# Design review: a nanobody against a DUF3006 protein

The surface covered on the target, a DUF3006 domain-containing protein from Bacillota, had two parts: β-strands carrying several acidic side chains, and a helical stretch running from basic residues into a hydrophobic patch near the C-terminus.

Target sequence: MGKKGIIDRFEGDFAVIETVDGRMINIKKHLLPENAREGDVIDLEHLSIDETSTRLRKEKIERLAERLFED

Starting nanobody: DVQLVESGGGLVQAGGSLRLSCAASGFTSKNAQEYWGRQAPGKGREWVSGIKDSGEKTYYADSVKGRFTISRDNAKNTLYLQMNNLKPEDTALYYCARVSINWKLSYYWGQGTQVTVSS

Here is the predicted structure of the unmutated complex.
């Protein structure tokens, strides 16, 4: 697996990205795809959206939210 | 040390209003999906409202739509629920919940604040 990160937020001209080791790095927004959004998984070697990982994580997030209201 | 703490509950007459707060502390990641839920005595936990995308998307259960408003103050890392036109059936322990969007997806919930609506 190459290096990956998750867009945590945007601040000004930067995306703040959490890397897999838990560090926060800043990458200029213009270096990322125009459609990149918070929560997207980024391939840091190619500065591209990992669409499969992003979709799978969105599904996991929905399942976790459902568990908050199961009992 | 992550923590969610609710406040603003109390006793109010039907038709009244309350504003609940949920203060979040100890979170490094700011990307999260946040919710209000409630639990009446002897009943299961009911979803009430949710907020996503740093406040840009809000969602409501049909039973509260038009009466309740979820919001957040990102600078204070605080979630709010404005409750208007309260009814006795709104009586419940109200709690906030959070799904933190980080590599280790995790969820948290607070202990809750009691809302009692009398007729």
């Amino acid at each position: 697996m190459g290096k990956k990160g998750i867009i945590d937020r945007f601040e000004g001209d930067f995306a703040v990205i959490e890397t897999v080791d838990g560090r926060m790095i800043n990458i200029k927004k213009h270096l990322l795809p125009e459609n990149a959004r918070e929560g997207d998984v980024i391939d840091l070697e190619h500065l591209s959206i990992d669409e499969t990982s992003t979709r799978l994580r969105k599904e996991k997030i929905e399942r976790l939210a459902e568990r908050l209201f199961e009992d | 040390d992550v923590q969610l703490v609710e406040s603003g509950g109390g006793l109010v007459q039907a038709g009244g209003s309350l504003r609940l707060s949920c203060a979040a502390s100890g979170f490094t990641s700011k990307n999260a999906q946040e919710y209000w839920g409630r639990q009446a005595p002897g009943k299961g936990r009911e979803w009430v409202s949710g907020i996503k995308d740093s406040g840009e998307k809000t969602y409501y259960a049909d039973s509260v739509k038009g009466r309740f408003t979820i919001s957040r103050d990102n600078a204070k890392n605080t979630l709010y629920l404005q409750m208007n036109n309260l009814k006795p059936e709104d009586t419940a322990l109200y709690y906030c919940a959070r799904v933190s969007i980080n590599w280790k997806l995790s969820y948290y919930w607070g202990q809750g604040t009691q809302v009692t609506v009398s007729s």

The binder's CDR1 met the strands at target Asp8 and Arg9, its CDR3 spanned strands and helix, and its framework covered target Phe69. All structures and outcomes here were computed, and none was confirmed by experiment.

Each candidate was compared with the incumbent, the best design up to that point. Mutated residues belong to the binder and their contact partners to the target. Numbering is sequential along each chain, not by an antibody scheme.

## CDR3 and the strand edge

The first candidate combined V99L, S100V and N102G. Val99 grazed the helix, Ser100 had no stable partner, and the Asn102 backbone hydrogen-bonded to Arg57. Predicted binding was essentially unchanged. Glycine kept that bond, which needs no side chain.

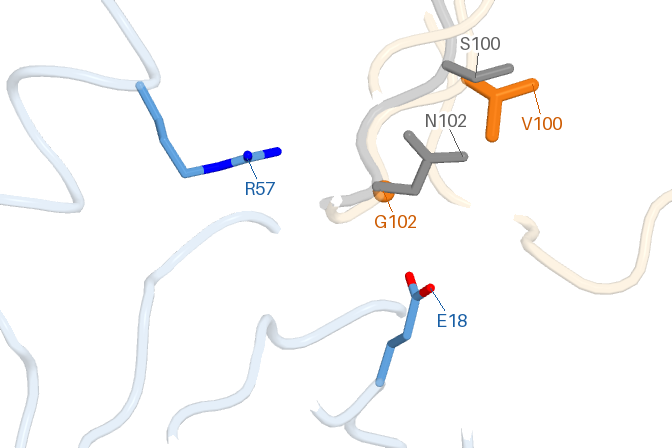
N102G and S100V near target Glu18 and Arg57, with old side chains gray, new ones orange and target residues blue. Here and below, any dashes link polar atoms that lie close in one sampled model; some don't hold up in repeat predictions, and the text doesn't count them.

N31S and N102M replaced asparagines whose backbones bonded to Asp8 and Arg57, respectively. The pair was predicted to be tolerated. Ser31 added a hydrogen bond to Asp8 and Met102 reached Ile6, Asp8 and Glu18, without evident benefit.

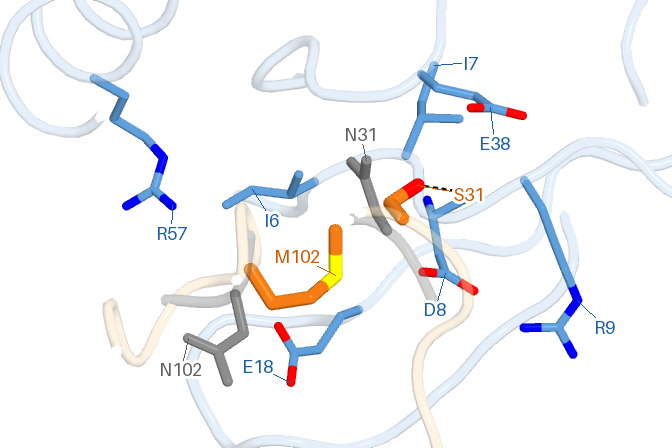
N31S and N102M with target Ile6, Asp8, Glu18 and Arg57.

N102Y, W103K and L105W remodelled CDR3. Beside Asn102, Trp103 had covered the strand surface from Lys4 to Ile6 and Glu18 to Val20, while Leu105 lay against Arg57, Lys60, Ile61 and Leu64. Predicted affinity fell. No reliable pose emerged, leaving the cause unclear.

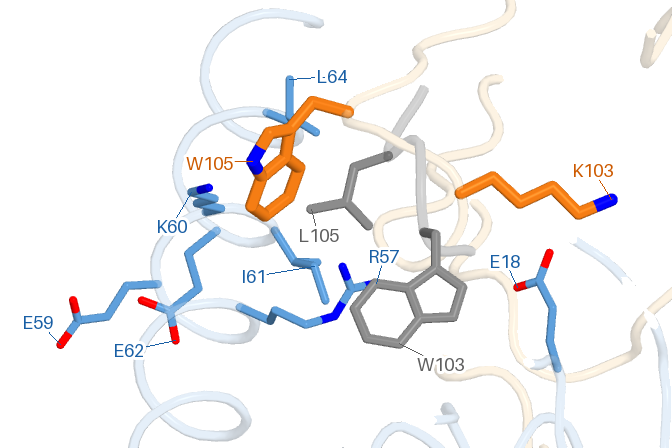
W103K and L105W, laid onto the earlier design's pose, near target Glu18, Arg57 and Ile61.

## CDR1 at Asp8 and Arg9

S29T, K30R and N31L changed three residues hydrogen-bonded to Asp8, with Lys30 also touching Arg9. Predicted binding was stronger, and this candidate became the incumbent. Thr29 contacted Asp8, Glu18 and Met24, Arg30 formed a salt bridge with Glu11, and Leu31 reached Glu38. Broader coverage around the retained backbone bonds may have helped, though no mutation was isolated.

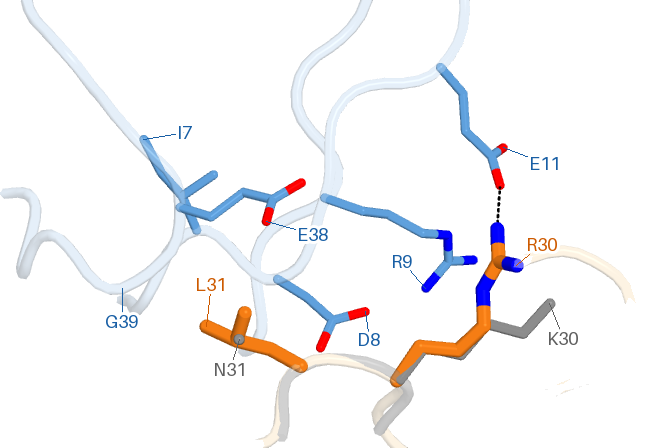
N31L and K30R with target Asp8, Arg9, Glu11 and Glu38.

T29R and R30E then replaced the threonine lying on Met24 and the arginine paired with Glu11. Predicted affinity decreased. Arg29 gained a salt bridge to Glu18, but Glu30 lost the one to Glu11. An added carboxylate plausibly suited this mostly acidic region poorly.

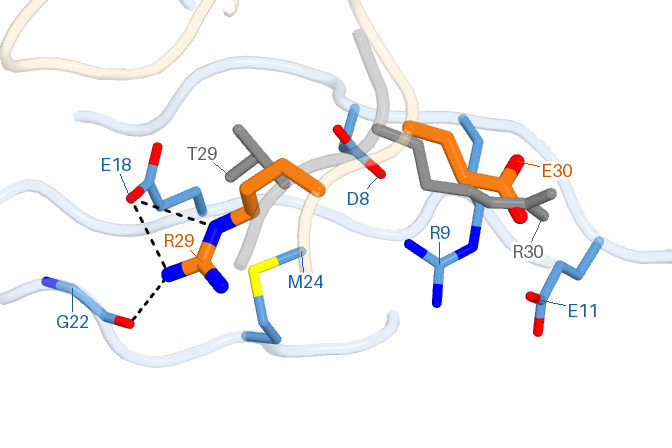
T29R and R30E with target Arg9, Glu11, Glu18 and Met24.

## The helix and its hydrophobic end

V99L and Y107V altered two residues resting on Leu64, the tyrosine also covering Leu68. Predicted affinity rose sharply, and both mutations were carried forward. Leu99 stayed on Leu64, while Val107 touched only Leu68. The contacts did not explain the gain. Since V99L had appeared earlier without benefit, reduced bulk at 107 may have improved the fit, alone or together with Leu99.

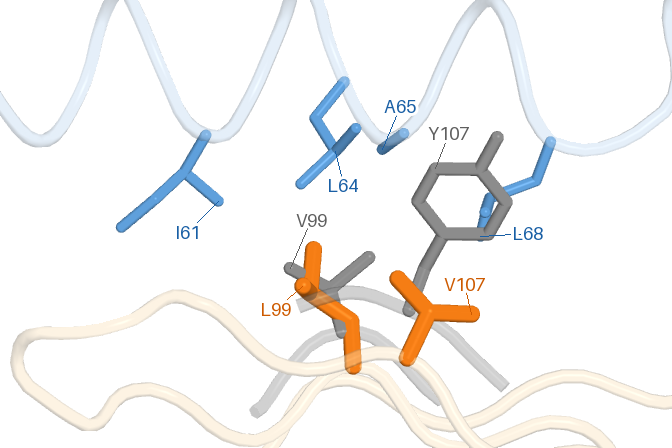
V99L and Y107V against target Leu64 and Leu68.

The next candidate carried T29K, Y35T and I101R. Thr29 now only brushed Asp8 and Glu18, Tyr35 covered Leu68 and Phe69, and Ile101 sat on Ile61. Predicted binding was much weaker. Thr35 lost Leu68 and binder Arg30 lost its backbone bond to Asp8, although Arg101 kept Ile61. Either loss could have contributed.

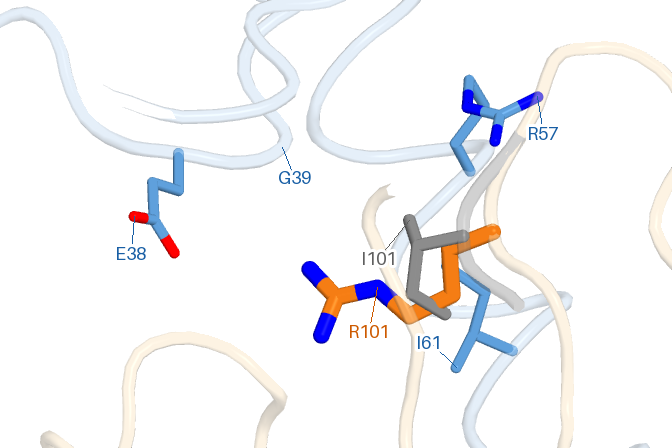
I101R near target Glu38, Arg57 and Ile61.

## Between the strands and the helix

W103H and L105Q put polar groups where tryptophan had spread across the strands and leucine had met Arg57, Lys60 and Ile61. They were predicted to weaken binding. His103 bonded to Glu18 but no longer reached Lys4, Gly5 or Ile6, while Gln105 kept the helix partners. Reduced hydrophobic burial was a possible cause.

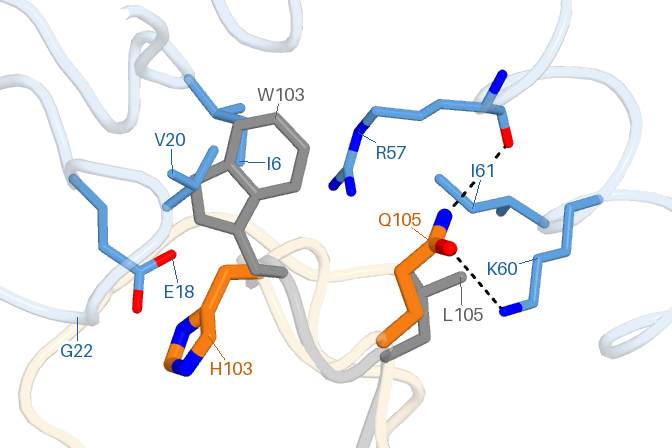
W103H and L105Q with target Glu18, Val20, Arg57 and Ile61.

Q33N, K52Y and N102G involved lightly engaged side chains: Gln33 skimmed Ile61 and Ala65, Lys52 had no lasting contact, and Asn102 held Arg57 through its backbone. Predicted affinity fell. Contacts hardly changed and offered no clear explanation.

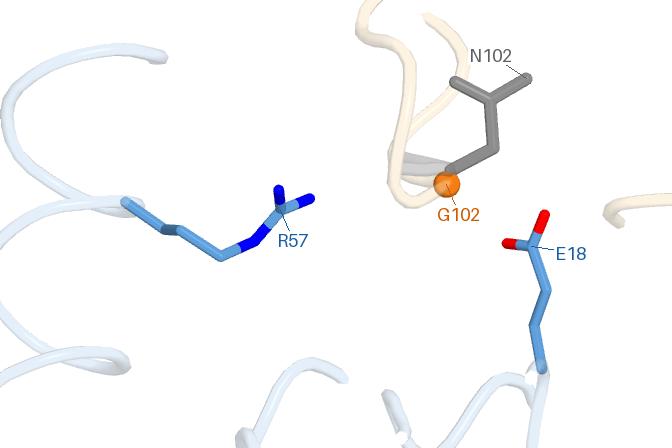
N102G beside target Glu18 and Arg57.

R30Q, S54K and W103K replaced two residues then interacting with Glu38, along with the tryptophan on the strands. Predicted affinity held steady. Gln30 lost its salt bridge to Glu38, Lys54 formed one, and Lys103 touched Glu18, Val20 and Gly22. The new charge pairing may have offset the smaller footprint at 103.

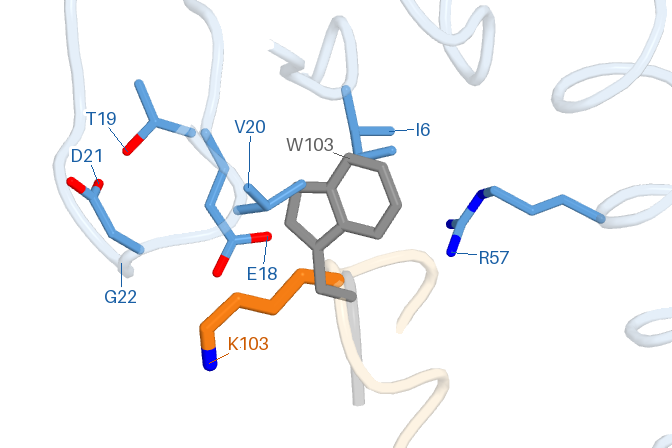
W103K with target Glu18, Val20 and Gly22.

W103L and V107W shrank the same tryptophan and enlarged the valine on Leu68. The combination was predicted to be severely damaging. Leu103 packed against Val20 alone, while Trp107 spread over Leu64, Ala65 and Leu68. Bulk at 107 may have hindered seating despite the added contacts.

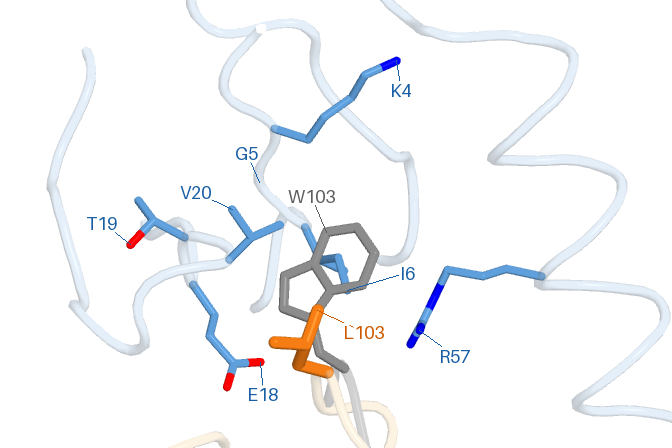
W103L with target Ile6, Glu18 and Val20.

## CDR1 and CDR3 around Ile61

R30Y, L31W and I101R changed the two residues backbone-bonded to Asp8 and the isoleucine on Ile61. Predicted affinity decreased steeply. Tyr30 kept its bond, Trp31 lost all stable contact, and Arg101 left Ile61 to pair with Glu38. That salt bridge apparently could not compensate for the lost anchors.

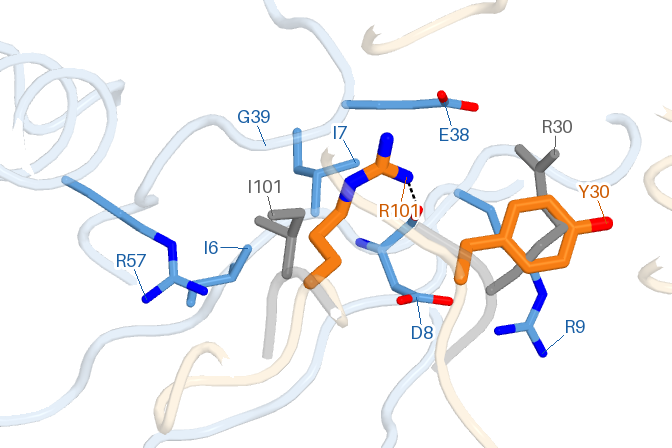
I101R and R30Y with target Asp8, Arg9, Glu38 and Ile61.

I101D and L105E introduced acids at two positions touching Ile61, with Leu105 also against Arg57 and Lys60. Predicted binding was weaker. Both acids formed salt bridges with Arg57, and Glu105 also with Lys60. Stripping water from carboxylates beside Ile61 probably cost more than those pairs returned.

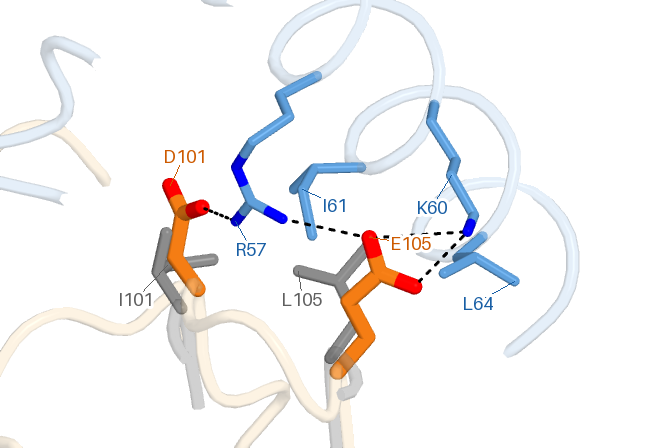
L105E and I101D against target Arg57, Lys60 and Ile61.

T28F, Q33V and W103Y came next. Thr28 had been at the fringe of Arg9 and Met24, Gln33 at the fringe of the helix, and Trp103 across the strands. Predicted affinity fell heavily. Val33 gained Ala65, Leu68 and Phe69, but Tyr103 lacked tryptophan's hydrogen bonds, and binder Leu31 and Ser54 both lost Glu38. The binder may have shifted away from the strands.

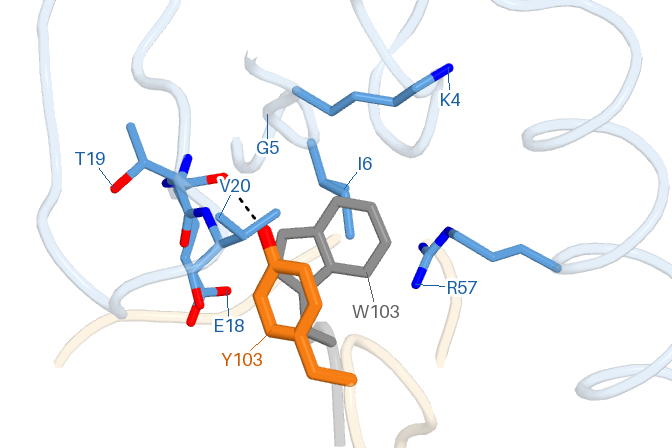
W103Y with target Ile6, Glu18, Thr19 and Val20.

Y35F, I101L and W103L altered the contacts with Leu68 and Phe69, with Ile61, and with the strands, respectively. They were predicted to be tolerated. Phe35 added Ala65 and Leu101 a backbone bond to Arg57, perhaps balancing the retreat of Leu103 to Val20. Leucine at 103 was therefore not always costly.

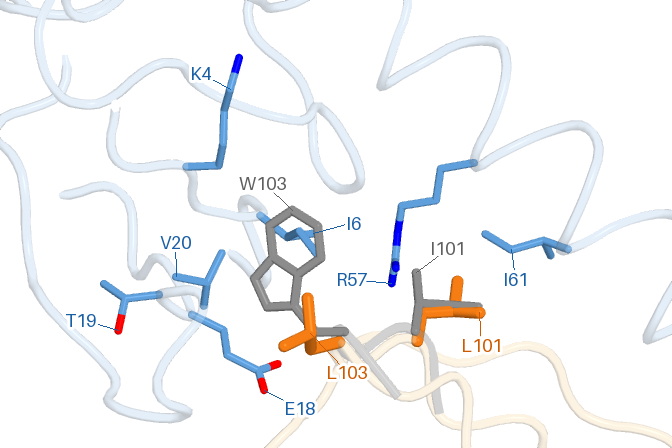
W103L and I101L with target Val20, Arg57 and Ile61.

A32R, I101L and N102G replaced an alanine without a regular partner, the isoleucine on Ile61 and the asparagine bonded to Arg57. Predicted affinity increased, making this the incumbent. Arg32 found no stable contact, the backbones of Leu101 and Gly102 both bonded to Arg57, and binder Thr28 and Thr29 engaged Met24 and Glu18. The loops may have settled more favorably, but the credit could not be divided.

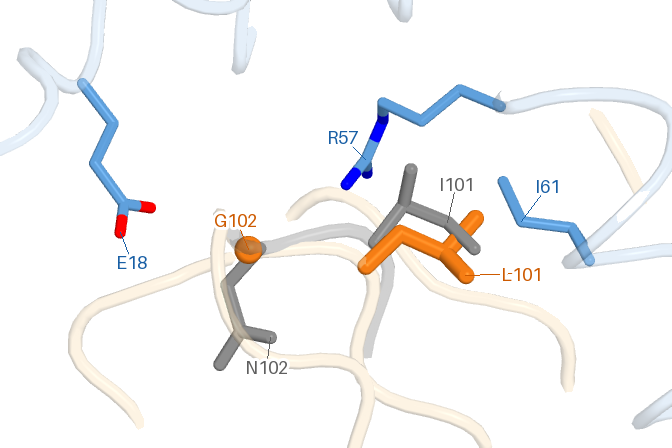
I101L and N102G with target Glu18, Arg57 and Ile61.

## The flanks at Phe69 and Asp8

T28S, Y35F and L105I were conservative changes to residues touching, in turn, Met24, Leu68 and Phe69, and the helix around Ile61. Predicted binding stayed level. Ser28 loosened its contact, while Phe35 and Ile105 kept theirs, suggesting that the tyrosine hydroxyl and leucine's exact branching mattered little.

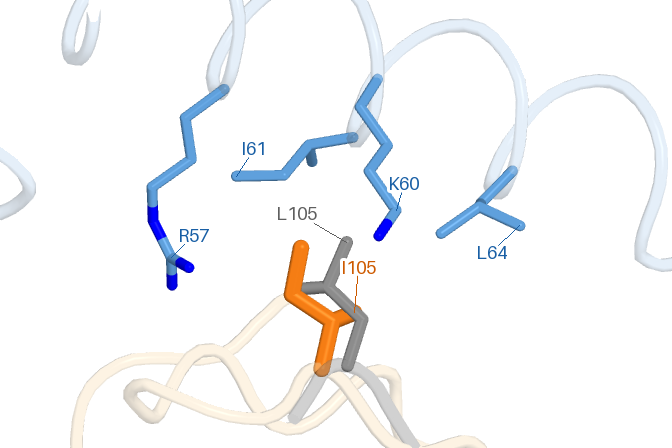
L105I against target Arg57, Lys60, Ile61 and Leu64.

R30T, L31N and Y35L changed the pair on Asp8, of which Leu31 also touched Glu38, and the ring on Leu68 and Phe69. They were predicted to weaken binding greatly. The Asp8 bonds survived and Leu35 kept both partners, but Asn31 lost Glu38, and binder Thr28, Thr29 and Arg45 lost contacts too. Smaller side chains at 31 and 35 may have loosened both flanks.

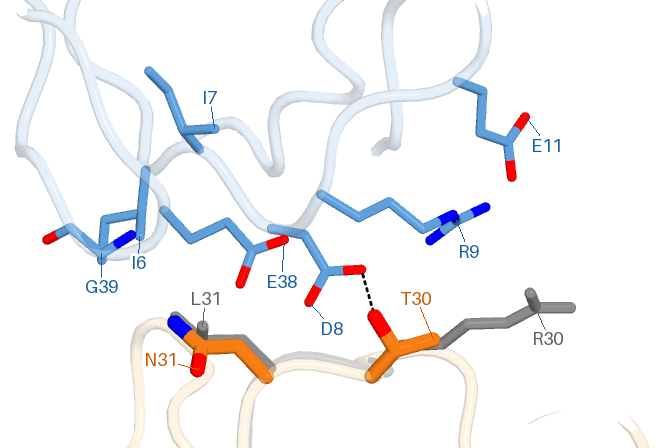
L31N and R30T with target Asp8, Arg9 and Glu38.

R30S, K52E and S106P replaced the arginine on Asp8 and Arg9 and two residues lacking stable contacts. Predicted affinity was about the same, and the incumbent stayed. Ser30 gave up Arg9 but added a hydrogen bond to Asp8, possibly an even trade.

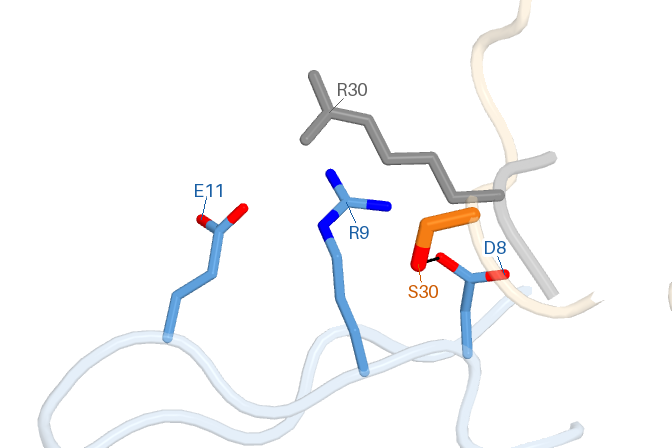
R30S with target Asp8, Arg9 and Glu11.

## The whole interface

The best design carried S29T, K30R, N31L, A32R, V99L, I101L, N102G and Y107V. Its predicted binding was far stronger than that of the start, and its interface was modelled with confidence.

Final nanobody: DVQLVESGGGLVQAGGSLRLSCAASGFTTRLRQEYWGRQAPGKGREWVSGIKDSGEKTYYADSVKGRFTISRDNAKNTLYLQMNNLKPEDTALYYCARLSLGWKLSVYWGQGTQVTVSS

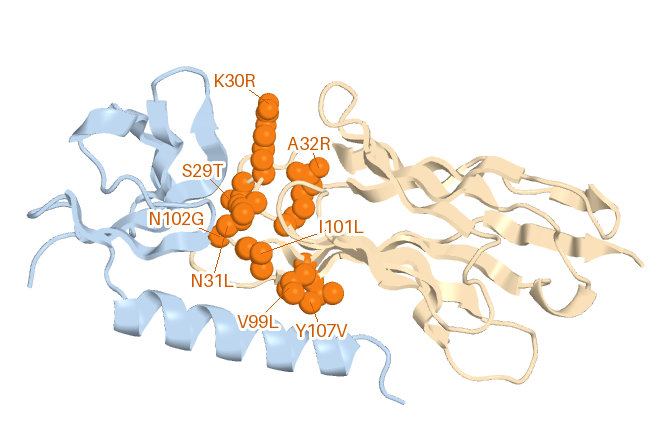
The final complex, with the target pale blue, the binder pale orange and side chains differing from the start as orange spheres.

Because mutations came in groups, the preferences at single positions remain inferences. Along the target helix from Ile61 to Leu68, the predictions favored aliphatic binder residues: leucine at 99 and 101, leucine or isoleucine at 105, and a compact valine at 107. Target Leu68 and Phe69 were best served by tyrosine or phenylalanine at binder position 35, with framework Trp47, Tyr95 and Trp109 alongside.

Backbone hydrogen bonds tied binder positions 30 and 31 to target Asp8, and 101 and 102 to target Arg57. Leucine was favored at 31, position 30 accepted arginine, glutamine or serine, and glycine sufficed at 102. Binder Trp103 covered the strands most fully, and candidates replacing it at best matched the incumbent.

The predictions argued against charge at 101, polar or acidic residues at 105, large aromatics at 31, 105 or 107, and loss of the ring at 35. They generally favored well-fitted hydrophobic packing over salt bridges gained at its expense.